# Reshaping a minibinder against a GNAT acetyltransferase

The target was a GNAT superfamily N-acetyltransferase from Streptosporangiales, possibly a single domain of the full protein. Its binding site was a helical surface running past Pro6, Thr9 and Ser12, and alongside them from Arg37 to Ala47, a stretch rich in alanine.

Target sequence: MHHDGPGITAISAQIIDLYERCYAAPPWSETPEQLGRYPAKLAAGAAKPGFSALTTSDGAGRLTGVCYGWPTPDELSGNRVYDALVTAFGLPAATALTRGAFEVVELFVHPGHQGQGIGARLLDRMTAGRSSAWLITDPGAPAAGLYRRLGWREAGPLPPDFYPRSRASVFTLTRPDA

Starting binder: DDVDDLDLDLDDLDDPTAASVRKAIKYMRYEGGYKRDQIRIILPIPLDAFRKRASNADDDDGSDDFYSELLEVLSQ

Co-folded model of the target and the binder:
């Protein structure tokens, strides 16, 4: 099911609950302080121009998967992610990787529903009709294997301190028949 | 006032918390450059989450106020 930014408020409590179920658990094991920051991060994202979200639900109407993001702004400034892109690649290359591209910001699937292709279907639907997309993930994590099977390419690493306990790399997808 | 055009009800909050929310609204309008419609999208989500935590917490400090939590995310 698709949601725009203004539409997120109606389901935000369910999205926040699903985020907590995913990220309080190993290997992420986010602290209560880290989890407590997520509602504001979701809300700030929902106000971004071009914000788009997809959700999946079970037969009882409970959320099983969430994917959202927004188009990359023309100006790569004003946040930690874009600063890291510019630091890692330099401004011309960071711009070339992201201009006109959709940033996939969050993708998470209920722990009890993993392994059923939900994440792959959400990514496929999110990127359908878009010429390019990018995301950040640990290139050694299982999710990176999924992204590679779906045609995403690793473009390069972010600075070593971007994630506190893991590596972070930019992955890109190009769809010339979009 | 700043709250009335946002269609928010702060009556369930104690006075320090309501003041913290009003401070966050002023920041968003006058320092953060957020428009009314953006504030209407942004504010309800973290405020509802904060209400849930506040209803379960002791009155002692040990948790950030609403303004501080929101500012940390928005000022990145």
């Amino acid at each position: 099911m698709h949601h725009d930014g203004p539409g997120i408020t109606a389901i935000s409590a369910q999205i926040i609950d699903l985020y907590e179920r995913c990220y309080a658990a190993p290997p992420w094991s986010e602290t209560p302080e880290q989890l407590g920051r997520y509602p504001a991060k979701l809300a700030a994202g929902a106000a971004k121009p071009g914000f788009s979200a997809l959700t999946t639900s079970d037969g009882a109407g409970r959320l099983t998967g969430v994917c959202y993001g927004w188009p990359t702004p023309d100006e790569l400034s004003g946040n930690r992610v874009y600063d890291a892109l510019v630091t890692a690649f330099g401004l011309p290359a960071a711009t070339a990787l992201t201009r006109g591209a959709f940033e996939v910001v969050e993708l998470f699937v209920h722990p009890g529903h993993q392994g059923q292709g939900i994440g792959a279907r959400l990514l496929d639907r999110m990127t359908a009709g878009r010429s390019s997309a990018w995301l950040i993930t640990d290139p050694g994590a299982p999710a990176a294997g999924l992204y590679r099977r779906l045609g995403w390419r690793e473009a390069g690493p972010l600075p070593p301190d971007f994630y506190p306990r893991s590596r972070a790399s930019v992955f890109t997808l190009t769809r010339p028949d979009a | 006032d700043d709250v009335d055009d946002l269609d928010l009800d702060l009556d369930d909050l104690d006075d320090p918390t309501a003041a913290s929310v009003r401070k966050a609204i002023k920041y968003m309008r006058y320092e953060g450059g957020y428009k009314r419609d953006q504030i209407r999208i942004i504010l309800p989500i973290p405020l509802d989450a904060f209400r849930k935590r506040a209803s379960n917490a002791d009155d002692d400090d040990g948790s950030d106020d609403f303004y501080s939590e929101l500012l940390e995310v928005l000022s990145q």

In this 76-residue binder, helix 3 laid Ile41, Ile42, Ile45, Pro46 and Ala49 across the site. From helix 4, Val73 met target Ala40 and Lys41, while Glu72 formed a salt bridge with target Arg37. Every structure and outcome here was computed, and none was confirmed by experiment. All swaps were in the binder.

## Candidate 1: p.Asp7Lys, p.Asp48Ala, p.Glu69Asn, p.Glu72Asp

This variant behaved as an improved binder in the prediction and became the running best. Asp72 kept the salt bridge to target Arg37, though its shorter side chain no longer lay against the arginine. Asn69 lost a marginal contact with target Gly36, and positions 7 and 48 stayed off the interface. The binder shed negative charge, but no new contact explained the gain.

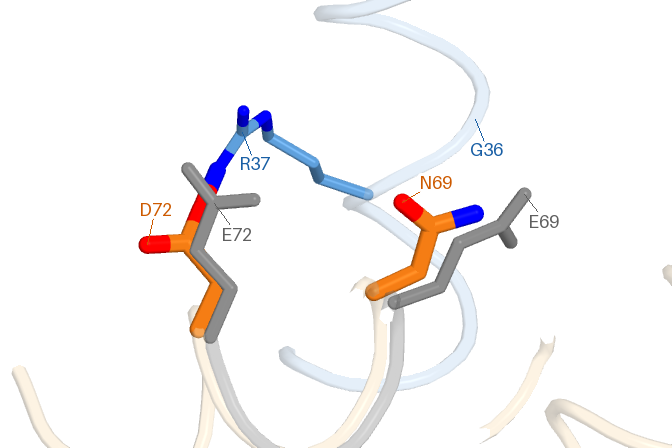
The p.Glu72Asp and p.Glu69Asn swaps near target Gly36 and Arg37, with old side chains gray, new ones orange and target residues blue. Each close-up shows one of several predicted models, with close polar atoms joined by dashes; only those that persist from model to model count as bonds in the text.

## Candidate 2: p.Ile42Trp, p.Pro46Tyr, p.Asp72Trp, p.Gln76Trp

In this variant, predicted recognition was far poorer, with no reliable binding arrangement. Ile42 and Pro46 had sat against target Ala43, Ala47 and Ala40, where aromatic rings may have held the helices apart. Trp72 also removed the charge that paired with target Arg37. The tail residue Gln76 had only grazed the target.

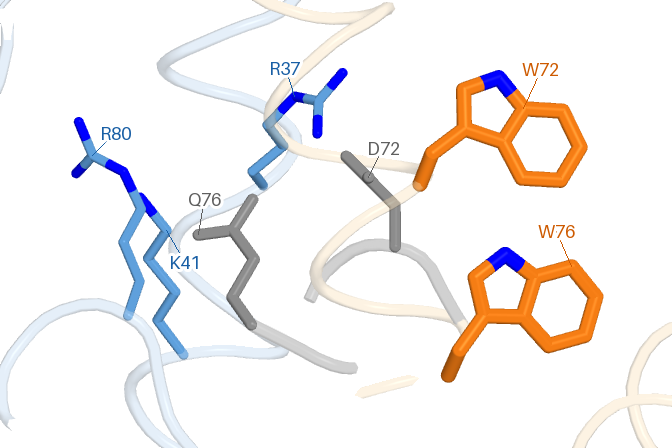
The p.Gln76Trp and p.Asp72Trp swaps, overlaid on the earlier pose, with target Arg37, Lys41 and Arg80.

## Candidate 3: p.Glu31Lys, p.Asp37Glu, p.Lys52Glu

The binder was predicted to fall far short of the running best and could not be placed confidently. None of these positions had held a steady target contact, so the interface offered no explanation. The charge reversals may have disturbed the binder's own electrostatics.

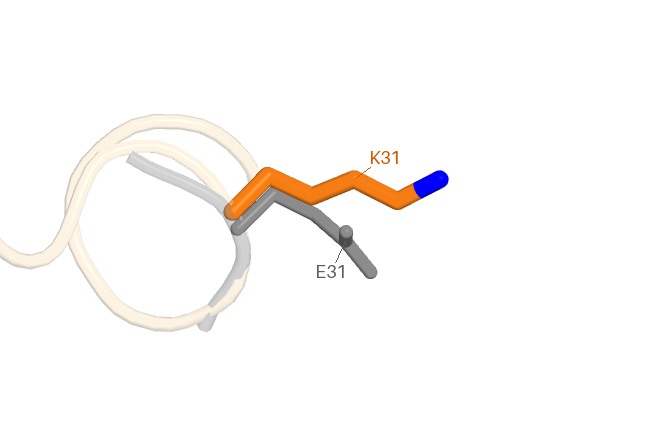
The p.Glu31Lys swap, overlaid on the earlier pose, with no target residue close enough to draw.

## Candidate 4: p.Ala19Phe, p.Pro46Trp, p.Asp72Arg, p.Val73Leu

This variant was modelled as a severely compromised binder with no dependable pose. Arg72 put a positive charge where aspartate had paired with target Arg37, inviting repulsion. Trp46 and Leu73 added bulk where the old residues had met target Ala40. Ala19 had been off the interface, and the loss could not be assigned to one swap.

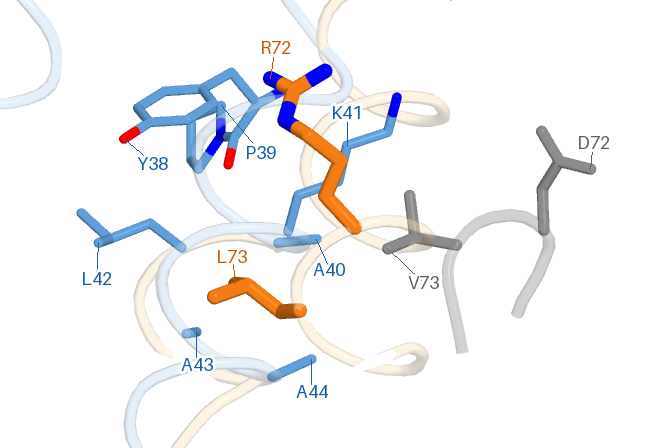
The p.Val73Leu and p.Asp72Arg swaps, overlaid on the earlier pose, beside target Tyr38 through Ala44.

## Candidate 5: p.Asp5Glu, p.Pro44Val, p.Pro46Leu, p.Leu74Met

Predicted recognition was better, and this candidate became the running best. Val44 reached target Thr9, which Pro44 had not, and Leu46 exchanged proline's contact with target Ala40 for Pro39 and Ala43. Binder Ile41 gained target Gly5 and Thr9, and binder Gln38 settled against Ala47, although Ile45 left Pro39 and Val73 left Lys41. Glu5 and Met74 made no steady contact.

Proline cannot donate a backbone hydrogen bond, so replacing both may have regularized helix 3 while adding nonpolar surface. Neither swap was tested alone.

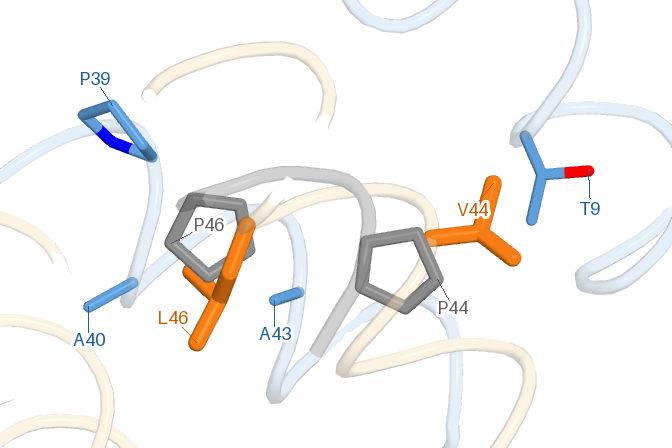
The p.Pro46Leu and p.Pro44Val swaps with target Thr9, Pro39, Ala40 and Ala43.

## Candidate 6: p.Asp11Ser, p.Lys35Thr, p.Gln76Asn

The binder was predicted to perform about like the running best, which stayed in place. Loop positions 11 and 35 were clear of the target before and after. Asn76 gave up glutamine's contacts with target Lys41 and Ala44, suggesting that these contributed little.

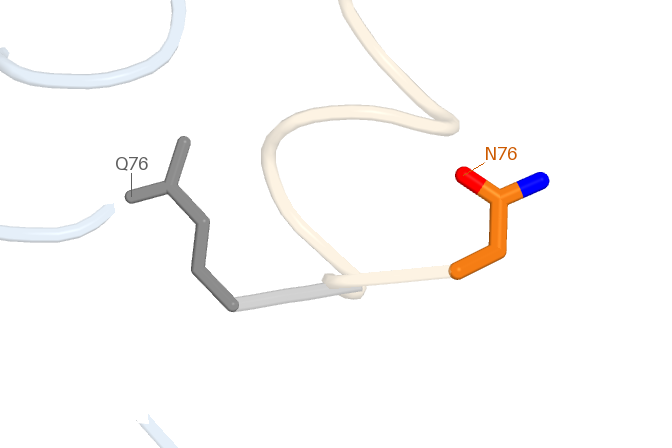
The p.Gln76Asn swap, with the old binder overlaid on the new pose and no target residue close enough to draw.

## Candidate 7: p.Ile42Thr, p.Val44Tyr, p.Ile45Met, p.Val73Phe

This variant behaved as a much weaker binder in the model, which found no convincing pose. Ile45 had fitted among target Thr9, Ser12, Leu42 and Ala43, and flexible methionine may have filled that space poorly. Thr42 brought a hydroxyl to a nonpolar patch, while Tyr44 and Phe73 put rings where valines had touched the target.

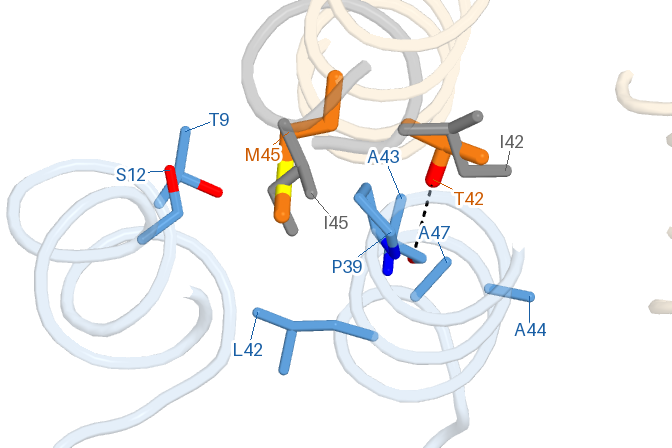
The p.Ile45Met and p.Ile42Thr swaps among target Thr9, Ser12, Leu42, Ala43 and Ala47.

## Candidate 8: p.Gln38Arg, p.Ile41Gly, p.Ala49Gln, p.Val73Arg

Computed recognition was far poorer, and the binder's placement was uncertain. Gly41 removed the side chain that had spanned target Gly5, Pro6, Thr9, Ala46 and Ala47. Arg38 replaced a glutamine hydrogen-bonded to the target's Ala47 backbone. Gln49 and Arg73 brought long polar groups to small nonpolar contacts at target Pro39, Ala40 and Ala44. Any of these could have hurt.

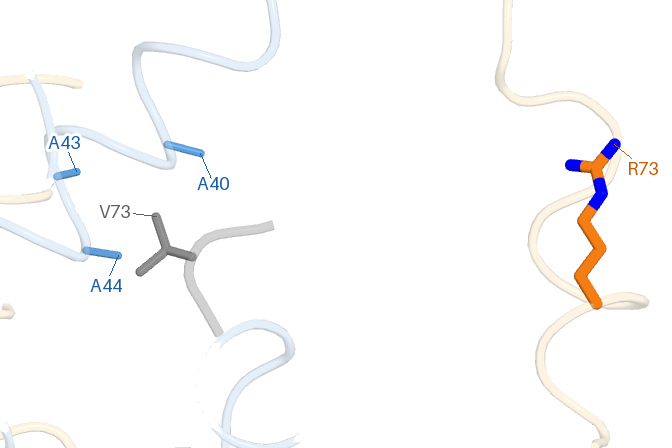
The p.Val73Arg swap, overlaid on the earlier pose, with target Ala40, Ala43 and Ala44.

## Candidate 9: p.Ile42Val, p.Val44Tyr, p.Asn69Val, p.Gln76Leu

The binder was predicted to underperform the running best. The shorter Val42 held target Ala43 but lost Ala47, and binder Lys52 lost a salt bridge with target Glu20. Val69 only brushed target Ala40, and Leu76 added a contact there without rescuing the design. Tyr44 still met target Thr9, so that ring alone probably did not explain the lost pose of candidate 7.

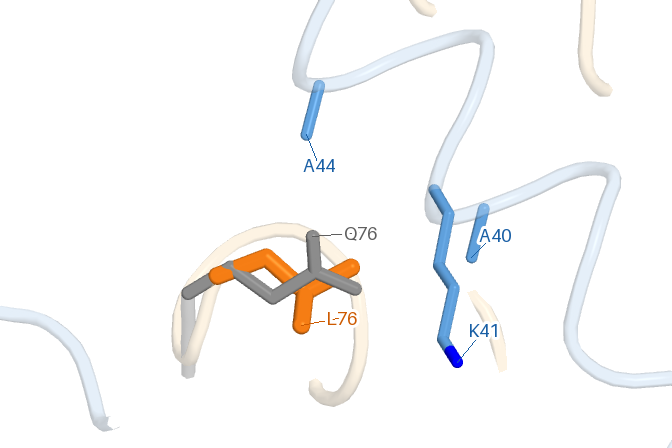
The p.Gln76Leu swap with target Ala40, Lys41 and Ala44.

## Candidate 10: p.Asp2Glu, p.Ser20Leu, p.Gln76Asn

This variant was modelled as an improved binder and took over as the running best. Glu2 and Leu20 lay off the interface, and Asn76 left target Lys41 and Ala44 to graze Gly78. The unchanged binder Asn69 now hydrogen-bonded to the backbone of target Gly36 and Ala40 and rested against Pro39. Binder Lys52 lost target Glu20, and Val73 lost Ala44.

Since p.Gln76Asn had brought no gain in candidate 6, the distant swaps may have helped reseat helix 4, perhaps through leucine stabilizing helix 2.

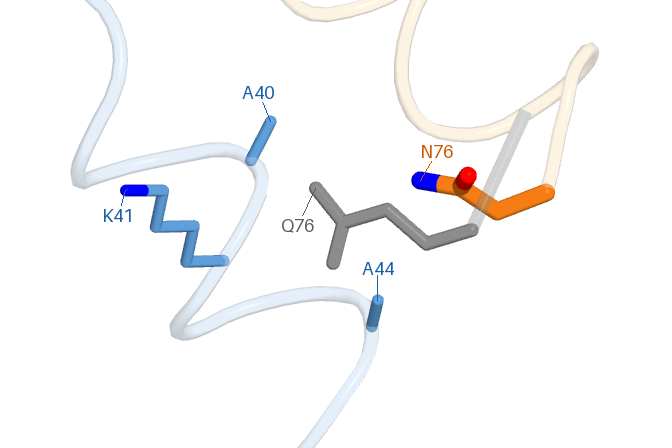
The p.Gln76Asn swap with target Ala40, Lys41 and Ala44.

## Candidate 11: p.Leu46Ile, p.Ala49Leu, p.Ser68Asn, p.Val73Ile

Predicted recognition was far poorer, although Ile46, Leu49 and Ile73 kept their predecessors' partners among target Pro39, Ala40 and Ala43. Asn68 lost a faint contact with target Arg37. Elsewhere, binder Ile41 lost target Gly5 and Ile45 lost Leu42. Added bulk or altered branching may have shifted helix 3, though such small contact changes hardly explained the size of the drop.

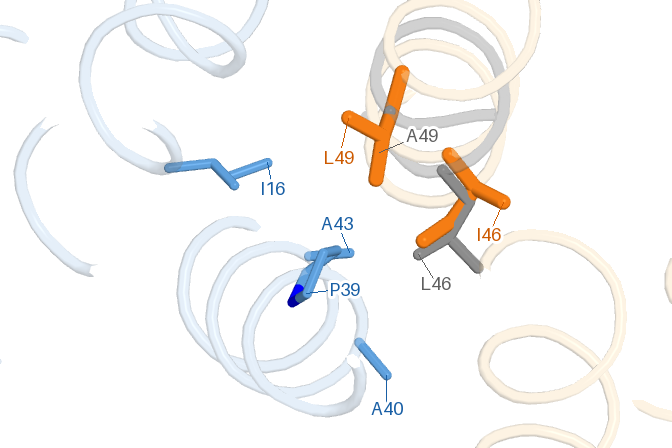
The p.Leu46Ile and p.Ala49Leu swaps with target Ile16, Pro39, Ala40 and Ala43.

## Candidate 12: p.Asp15Gly, p.Ser55Lys, p.Ser63Arg

The binder was expected to perform much like the running best and was not carried forward. None of these helical positions touched the target steadily before or after, which probably let them tolerate the added positive charge.

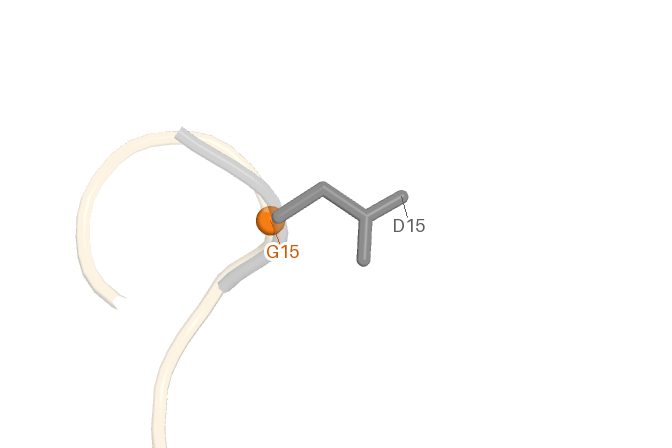
The p.Asp15Gly swap, with no target residue close enough to draw.

## Candidate 13: p.Gln38Met, p.Ile41Val, p.Ile45Ala, p.Ala49Arg

This variant was predicted to be badly compromised and had no trustworthy pose. Val41 and Ala45 trimmed the central isoleucines, probably leaving gaps near target Pro6 and Leu42. Met38 could not reproduce glutamine's side-chain hydrogen bonding, and Arg49 put a large charged group where alanine had met target Pro39.

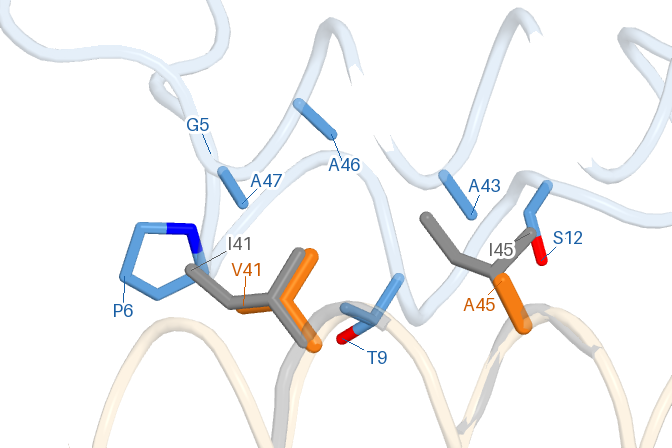
The p.Ile41Val and p.Ile45Ala swaps, overlaid on the earlier pose, with target Pro6, Thr9, Ser12, Ala43, Ala46 and Ala47.

## Candidate 14: p.Ile41Glu, p.Lys52Leu, p.Ser68Ala, p.Asn69Leu

Modelled recognition was far poorer, with no well-defined complex. Glu41 introduced a carboxylate at a largely nonpolar patch. Leu52 could not keep the salt bridge that Lys52 made with target Asp17 in the running best, and Leu69 lacked the amide suited to the target's Gly36 and Ala40 backbone. Ser68 had been peripheral.

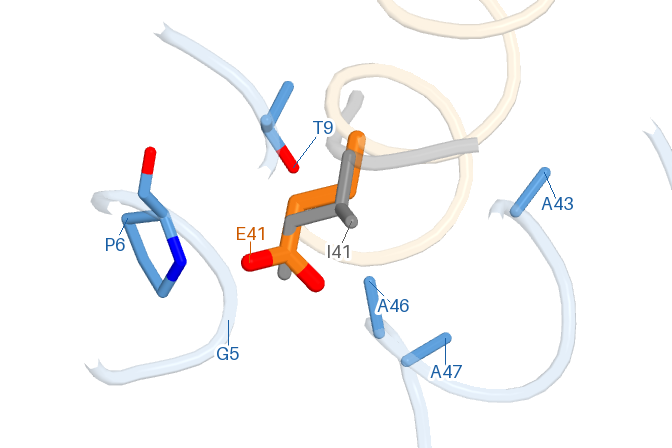
The p.Ile41Glu swap with target Gly5, Pro6, Thr9, Ala43, Ala46 and Ala47.

## Candidate 15: p.Ile42Val, p.Ile45Phe, p.Lys52Tyr, p.Asp72Lys

The binder was predicted to underperform the running best by a wide margin, with no secure placement. Tyr52 and Lys72 removed the charges that had paired with target Asp17 and Arg37, and Phe45 may have crowded target Leu42 and Ala43. Val42 had allowed a pose in candidate 9, so the other swaps were likelier causes.

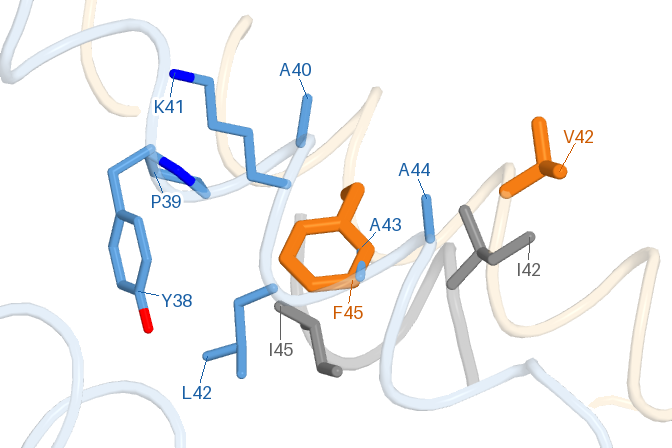
The p.Ile45Phe and p.Ile42Val swaps, overlaid on the earlier pose, beside target Tyr38 through Ala44.

## The final design

Candidate 10 was the best overall, carrying the swaps of candidates 1, 5 and 10. It was predicted to bind far better than the start, with a confidently modelled interface.

Final binder: DEVDELKLDLDDLDDPTAALVRKAIKYMRYEGGYKRDQIRIILVILLAAFRKRASNADDDDGSDDFYSNLLDVMSN

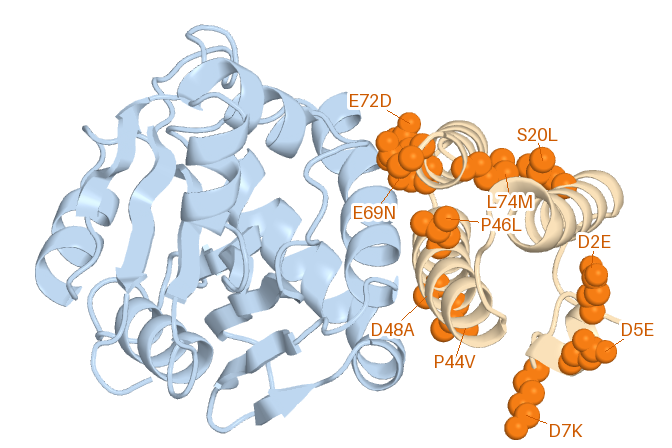
The final complex, with the target pale blue, the binder pale orange and side chains that differ from the start as orange spheres.

## What this target wants

The predictions favored a close aliphatic fit along binder helix 3. Ile41, Ile42 and Ile45 carried the center, against target Pro6, Thr9, Leu42, Ala43, Ala46 and Ala47. Val44 and Leu46, in place of prolines, extended that face, while small Ala49 and Val73 suited target Pro39 and Ala40.

Around the rim, they favored amides at binder positions 38 and 69 to meet the target backbone, a positive charge at 52 for target Asp17, and a carboxylate at 72 for target Arg37.

They disfavored shrinking or charging the central isoleucines, crowding the alanine-rich surface with aromatic rings, enlarging positions 49 and 73, and removing the salt bridges. Because swaps always came in groups, these preferences were inferred from combinations rather than established for single residues.